# Substitutions in a minibinder against a Halobacteriales phosphohydrolase

The target is a metal-dependent phosphohydrolase from Halobacteriales, possibly just one domain of it, and the binder has 93 residues. All structures and binding effects here are computed predictions, not measurements.

Target: MGESGPETGFIDTYTGERFHPLDPEPATIRLEDIAQGLANTCRYSGQCRFFYSVGLHSLYVSEEVARDHGPLVQLYGLLHDASEAYLADVPGPVKNGFSDYQAAENRIQNAVWTAFDLSDPDETETTAVKEADVRLLHYEADTLIPTNDWTEAQDDVDYDLKVDSRSDIRERFVERGQSLLRDIEAA

Starting design: GDDDDDDDEIFHRIMMRLARKQFVKYLKKIVRKANGDDDDDDDLTVVFSEEEKEIVREMLLRFVSRFNYYMGTPLDDEDAEIIFKLVIEEFQQ

Structure prediction before any mutation:
């Protein structure tokens, strides 16, 4: 007699997991699936000058926090948008009226933390990631959004935003995530 | 769970603080440019008329909409009103 599980409400992930976005199980979350989904998801709803993935953005947030923070905060930076690997990058103005969508994002993000044996980030750690995100935002918007008129140039930020190989982005993401996980375990 | 509610409050408080800080920087640049002052580092004290406050409120609403778009955040009109009051207080100190 075979076991039966949920046969609806799942997506098939890149590594072959049946992932349920509205009832996420940490056991079905893989770093490679996150990396694949984020590398193929364009920021700004695709309204930017060229394809700029959430995966590449996440790599740069992780590198930005590395200026002042150790491996744990760097990993929080790398994974801070991980729910978007499964739910896409929905603009904030759209989400404001859809609390169930926001709750679904939060449940996936919590499942991601659990999948990697991490606690939820505390206020200091969250602030560090979000401040890096804002600094990177200024550089990104200035480069990517032709009509941008509200941000400041960032002289000490020099990331290459035009990386054409999505498989290179995925591989960099996985390698960095694995390296940070090892560093956290060694500490 | 109760821990999930605490995390939501922390995240929301952080995003409110960051949005306020970014708007203050933006508003200072606009006010300094209108006054012909190029020094970005000066503390700025301004008493806004009621008409000027409404202009600032409109600027802030557009700014929060952009902040939400760029940061992926769901700040609403009530959040924007809270930020507005804090910004006005900060400039009048």
């Amino acid at each position: 007699m075979g076991e039966s599980g949920p046969e609806t409400g799942f997506i098939d992930t890149y590594t072959g997991e049946r992932f349920h976005p509205l009832d996420p199980e940490p056991a079905t979350i893989r770093l490679e699936d996150i990396a694949q989904g984020l590398a193929n998801t364009c920021r700004y709803s695709g309204q930017c000058r060229f394809f700029y993935s959430v995966g590449l953005h996440s790599l740069y947030v992780s590198e930005e926090v590395a200026r002042d923070h150790g491996p744990l905060v760097q990993l929080y930076g790398l994974l801070h948008d991980a729910s978007e690997a499964y739910l896409a990058d929905v603009p904030g103005p759209v989400k404001n009226g859809f609390s169930d969508y926001q709750a679904a994002e939060n449940r996936i993000q919590n499942a991601v933390w659990t999948a990697f044996d991490l606690s939820d980030p505390d206020e200091t750690e969250t602030t560090a990631v979000k401040e890096a995100d804002v600094r990177l935002l200024h550089y990104e918007a200035d480069t990517l959004i032709p009509t941008n008129d509200w941000t400041e140039a960032q002289d000490d930020v020099d990331y290459d935003l035009k990386v054409d190989s999505r498989s290179d982005i995925r591989e960099r993401f996985v390698e960095r995530g694995q390296s940070l996980l090892r560093d956290i375990e060694a500490a | 769970g109760d821990d999930d509610d605490d995390d939501d409050e922390i995240f929301h408080r952080i995003m409110m603080r960051l949005a306020r800080k970014q708007f203050v920087k933006y508003l200072k640049k606009i006010v300094r440019k209108a006054n012909g002052d190029d020094d970005d580092d000066d503390d700025l004290t301004v008493v806004f008329s009621e008409e000027e406050k409404e202009i600032v409120r409109e600027m802030l609403l557009r700014f929060v909409s952009r902040f939400n778009y760029y940061m992926g955040t769901p700040l609403d009109d009530e959040d924007a009103e809270i930020i507005f009051k804090l910004v006005i207080e900060e400039f009048q100190q």

The binder's first helix lies along the target helix running from E123 to H138. Its second helix sets F63 and R66 against target W150, and Y70 among target Y44, L137, A141, I145 and W150. The following loop reaches target N96 and Q102.

Each trial modifies the working design, the best so far, and is compared with it. Substitutions carry forward only where stated. Substituted residues are always the binder's.

## Trial 1: D8→E/R66→K

The D8→E/R66→K variant is predicted to bind as well as the working design. In helix 2, lysine keeps arginine's contact with target W150 but loses the salt bridge to D149, suggesting that this bridge is dispensable. Position 8 hardly meets the target either way.

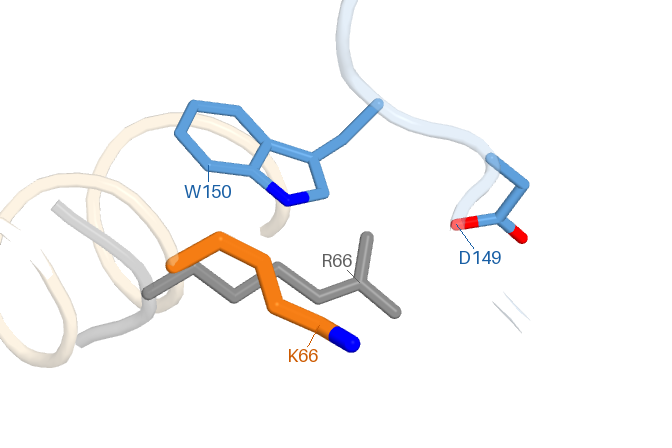
R66→K beside target D149 and W150, with the old side chain gray, the new one orange and target residues blue. These views use one predicted model apiece and draw its polar contacts as dashes; some don't hold up in repeat predictions, and the text doesn't count them.

## Trial 2: Q22→L

With Q22→L, predicted binding is weaker. This helix 1 glutamine rests on target V134 and hydrogen-bonds to H138. Leucine still touches H138, but it cannot make that bond and loses V134, which may explain the drop.

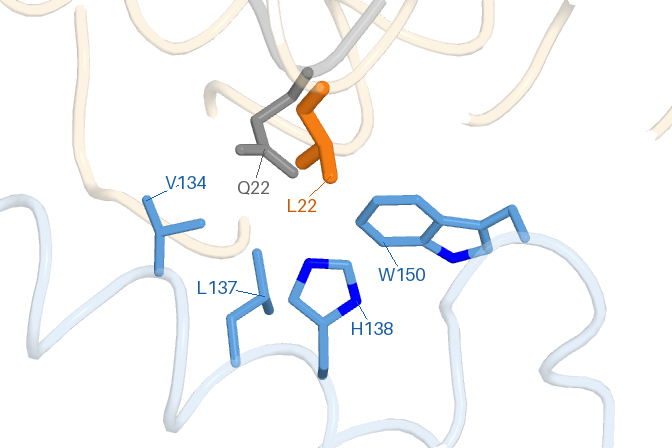
Q22→L with target V134, L137, H138 and W150.

## Trial 3: P74→S

It seems from the model that P74→S binds about as strongly as the working design. Serine keeps this loop's contact with target N96 and replaces packing against Q102 with a hydrogen bond, apparently an even trade.

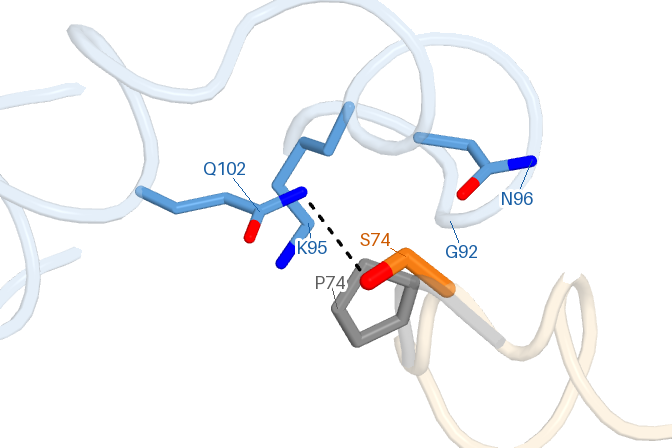
P74→S with target G92, K95, N96 and Q102.

## Trial 4: T73→Q

The T73→Q variant is expected to associate less readily. The loop threonine only grazes target G92 and N96, and glutamine finds no lasting partner. Contacts shift in both binder helices without clearly explaining the loss.

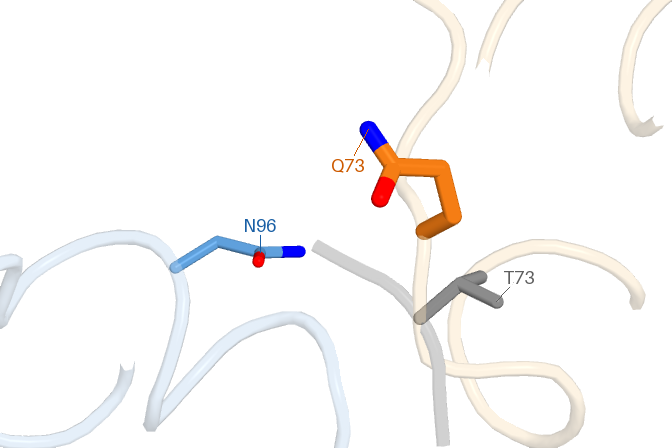
T73→Q near target N96.

## Trial 5: L18→R/Y70→L/L75→I

According to the model, L18→R/Y70→L/L75→I greatly decreases binding. Beforehand, L18 lies against target K130, Y70 occupies its largely hydrophobic pocket, and the L75 backbone hydrogen-bonds to target N96. The variant cannot be placed reliably, so its contacts are unknown and no single substitution can be blamed.

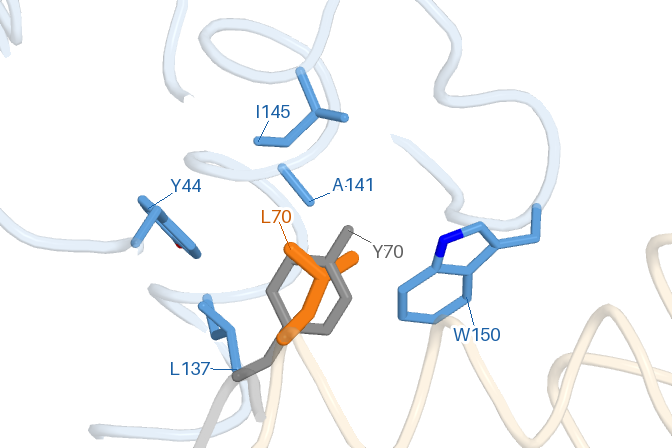
Y70→L with target Y44, L137, A141, I145 and W150.

## Trial 6: Q22→Y/E52→Q/P74→K

Q22→Y/E52→Q/P74→K is predicted to be a better binder and becomes the working design. Y22 lies against both target V134 and H138, where leucine reached only H138, so a broad ring may suit this surface. K74 keeps target N96 and hydrogen-bonds to Q102, while position 52 stays off the interface. The gain belongs to the set.

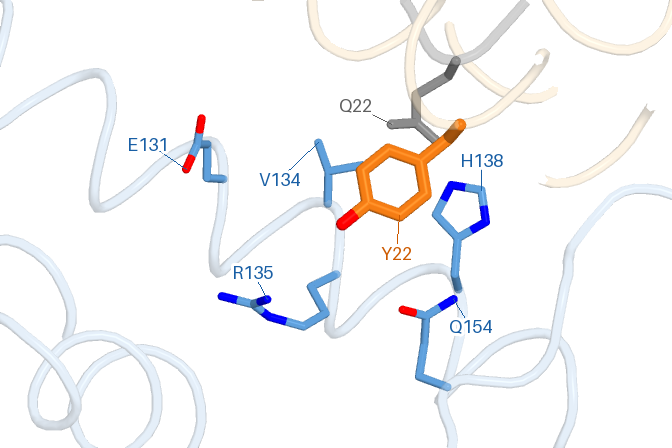
Q22→Y with target E131, V134, R135, H138 and Q154.

## Trial 7: Y70→R

With Y70→R, computed binding is far weaker. Arginine reaches target Y44, L137 and W150 just as tyrosine does, though binder Y26 loses a hydrogen bond to the target D149 backbone. Replacing an aromatic ring with a flexible, charged chain is probably costly among such hydrophobic neighbors.

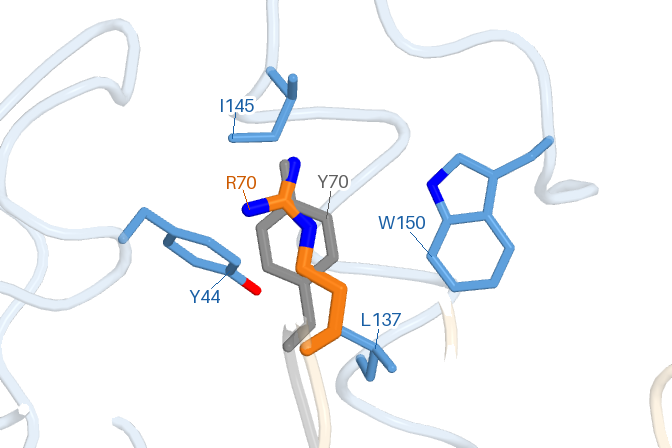
Y70→R with target Y44, L137, I145 and W150.

## Trial 8: F63→Y

The model suggests that F63→Y binds more strongly, and it is carried forward. The ring stays against target W150, and there is a new hydrogen bond to H138. The likely lesson is that a hydroxyl pays when it finds a partner without disturbing existing packing.

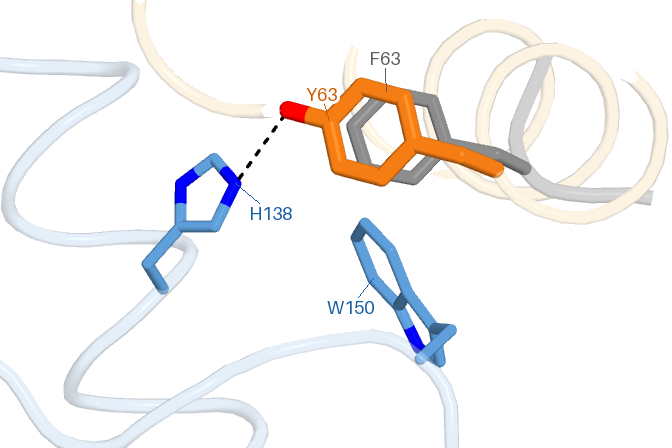
F63→Y with target H138 and W150.

## Trial 9: F11→N

The F11→N variant should associate about as readily as the working design, by prediction. Both side chains touch target K130 from helix 1, so this contact does not appear to need a large hydrophobic ring.

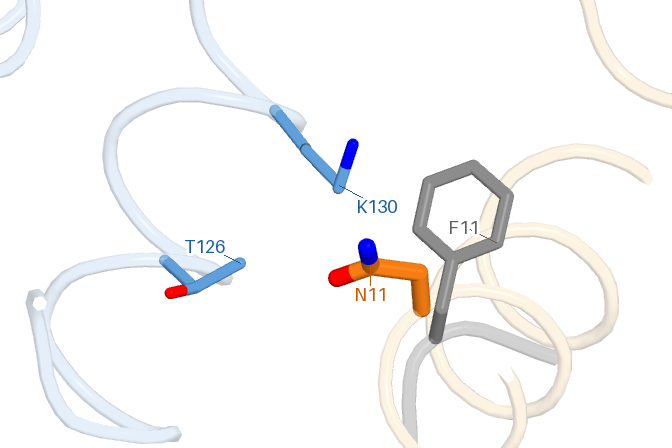
F11→N with target T126 and K130.

## Trial 10: Y69→H/Y70→I

In the model, Y69→H/Y70→I sharply decreases binding. H69 keeps target P93, loses P91 and gains a backbone-to-backbone hydrogen bond with G92. I70 retains tyrosine's neighbors, though a short, branched chain may fill the space poorly. Either substitution could contribute.

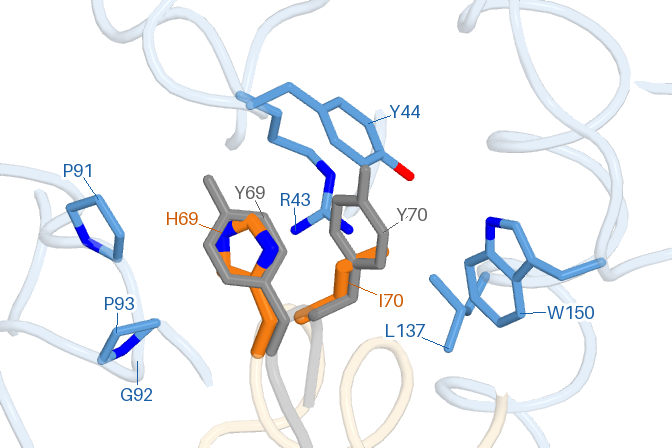
Y69→H/Y70→I with target Y44, P91, G92, P93, L137 and W150.

## Trial 11: I10→V/F67→Y/Y70→I

I10→V/F67→Y/Y70→I is predicted to be a worse binder. V10 still meets target E123, Y67 adds target L137 to its V134 contact, and I70 again keeps the same neighbors. Losing the ring at 70 is the suspect shared with trial 10, although it is not isolated here.

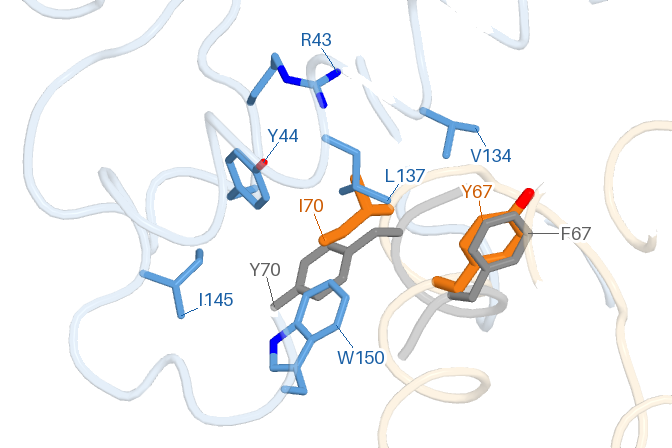
F67→Y/Y70→I with target Y44, V134, L137, I145 and W150.

## Trial 12: G72→A

With G72→A, predicted binding is about the same. Glycine skims target G92 and N96, and alanine adds only a glancing contact with K95. The loop seems to tolerate a methyl group without profiting from it.

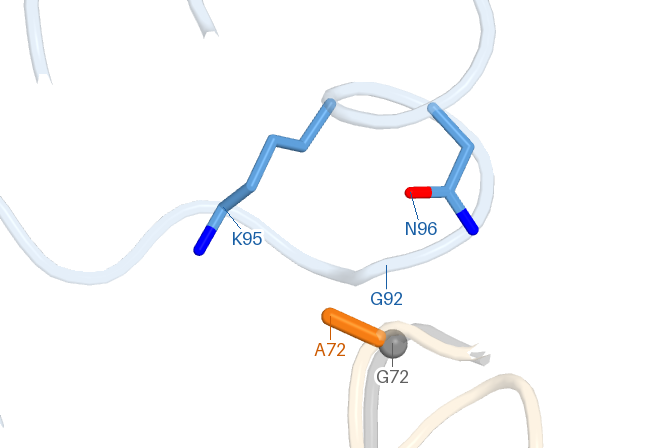
G72→A with target G92, K95 and N96.

## Trial 13: K29→M/Y70→H/K74→E

It appears from the model that K29→M/Y70→H/K74→E binds less strongly. M29 keeps target E152, and E74 keeps target N96 while hydrogen-bonding to Q102, but binder T73 loses a backbone bond to N96. H70 preserves tyrosine's contacts with a smaller, more polar ring, a plausible but unproven cause.

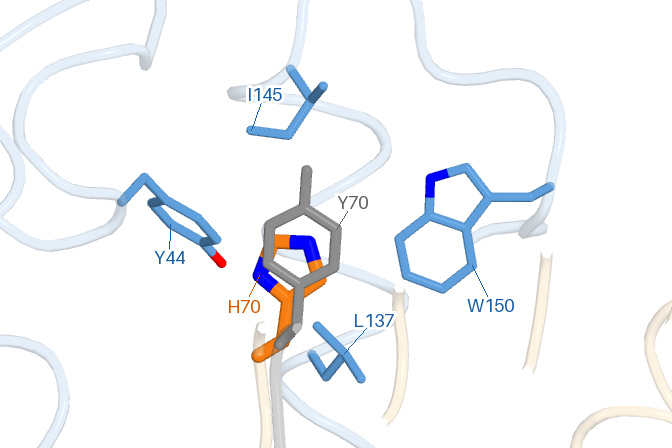
Y70→H with target Y44, L137, I145 and W150.

## Trial 14: I10→M/R66→A

The I10→M/R66→A variant is expected to associate more readily and becomes the working design. The longer methionine reaches target T126 as well as E123. Alanine stays against target W150 and gives up the D149 salt bridge, which also looked dispensable in trial 1. The pair shares the credit.

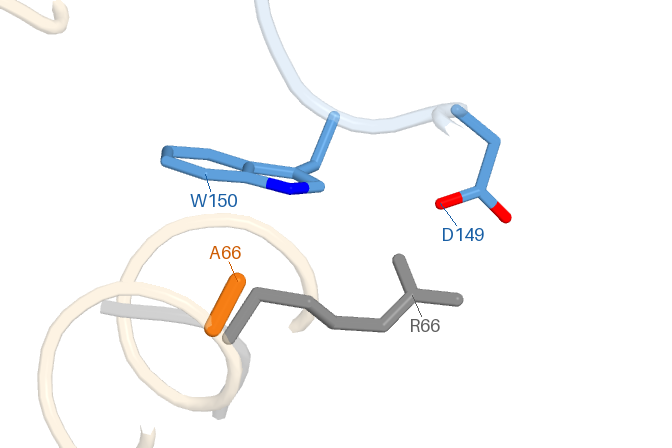
R66→A with target D149 and W150.

## Trial 15: Y26→L/K29→I/R62→N

According to the model, Y26→L/K29→I/R62→N leaves binding essentially unaffected. L26 keeps target T151 and E152 but loses W150. I29 forfeits a salt bridge to target D155 and a hydrogen bond to the A153 backbone, while N62 loses a salt bridge to D149 and only brushes W150. These contacts may be worth little, perhaps because water competes for the polar ones.

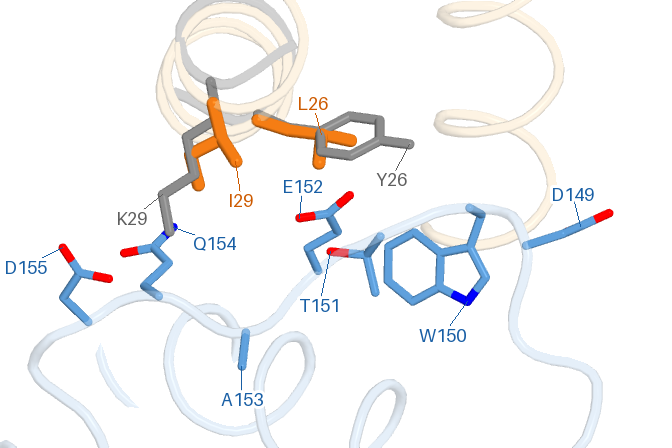
Y26→L/K29→I with the target loop from D149 to D155.

## Trial 16: I14→Y

I14→Y is predicted to be a far worse binder. Isoleucine nestles among target E123, T126, T127 and K130. Tyrosine keeps only T127 and hydrogen-bonds to E131, while binder R13 loses its salt bridge to E123. The ring is probably too bulky to sit between the helices.

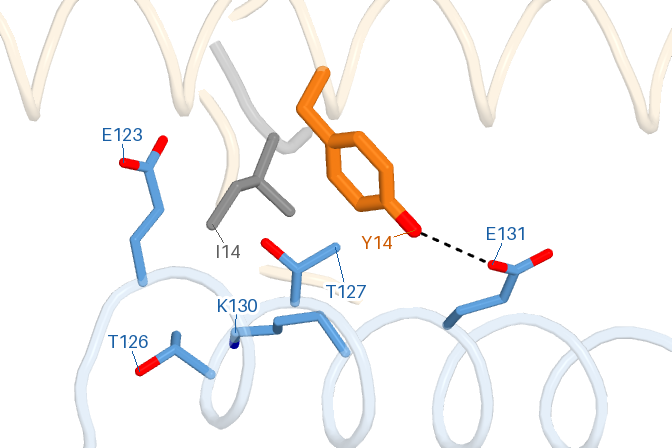
I14→Y with target E123, T126, T127, K130 and E131.

## Trial 17: I30→V

With I30→V, computed binding stays about level. This helix 1 isoleucine only grazes target E152, so valine has little to lose by falling short of it.

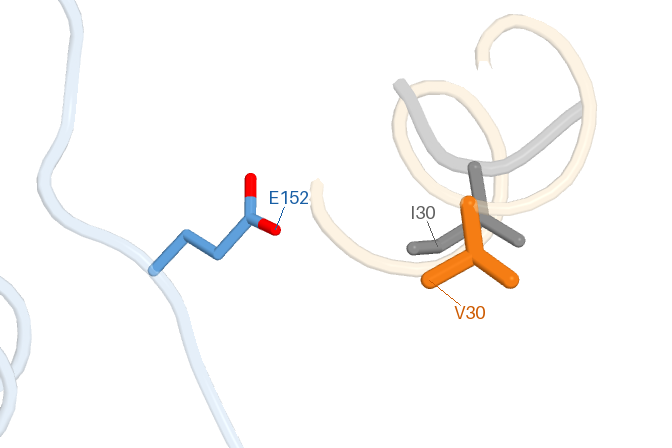
I30→V near target E152.

## Trial 18: K25→E

The model suggests that K25→E binds about as strongly as the working design. It removes a positive charge near target R135, but glutamate merely skims Q154 and forms no salt bridge. The apparent repulsion seems to matter little.

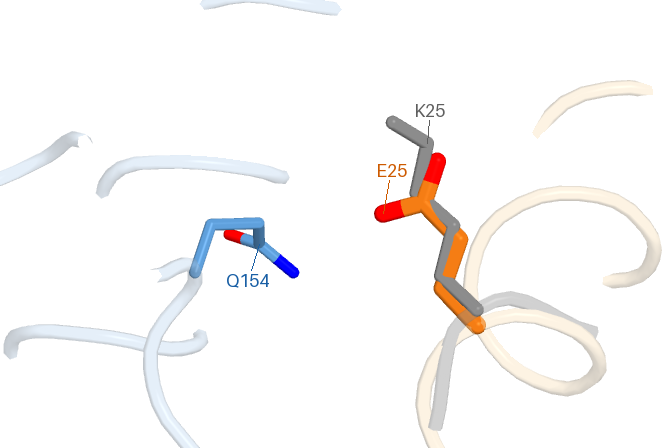
K25→E near target Q154.

## The final design

The best design comes from trial 14 and carries I10→M/Q22→Y/E52→Q/F63→Y/R66→A/P74→K. It is predicted to bind far better than the start, with a confidently modelled interface.

Final sequence: GDDDDDDDEMFHRIMMRLARKYFVKYLKKIVRKANGDDDDDDDLTVVFSEEQKEIVREMLLRYVSAFNYYMGTKLDDEDAEIIFKLVIEEFQQ

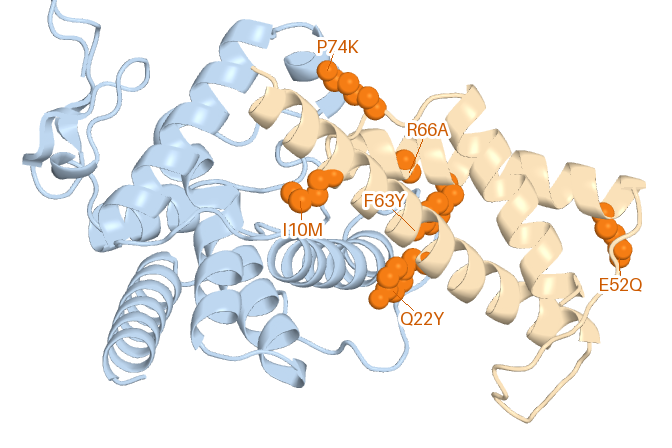
The final complex, with the target pale blue, the binder pale orange and side chains that differ from the start as orange spheres.

## What this target wants from a binder

The predictions favor tyrosine at binder position 70, against target Y44, L137 and W150, and a compact hydrophobic side chain such as isoleucine at 14. Every variant replacing either loses ground, although only Y70→R and I14→Y are tested alone. Around target H138 they favor tyrosines: Y63 combines a hydrogen bond with packing against W150, and Y22, gained within a set, spreads across E131, V134, R135 and H138.

Binder L18, F67, Y69 and M71 supply further packing, though none is tested alone. M10 and A66 are favored as a pair, while positions 11, 25, 30, 72 and 74 each tolerate a substitution.

The predictions argue against charge or smaller side chains at 70, a bulky ring at 14, leucine at 22 and glutamine at 73. They give little reason to chase salt bridges to target D149 or D155.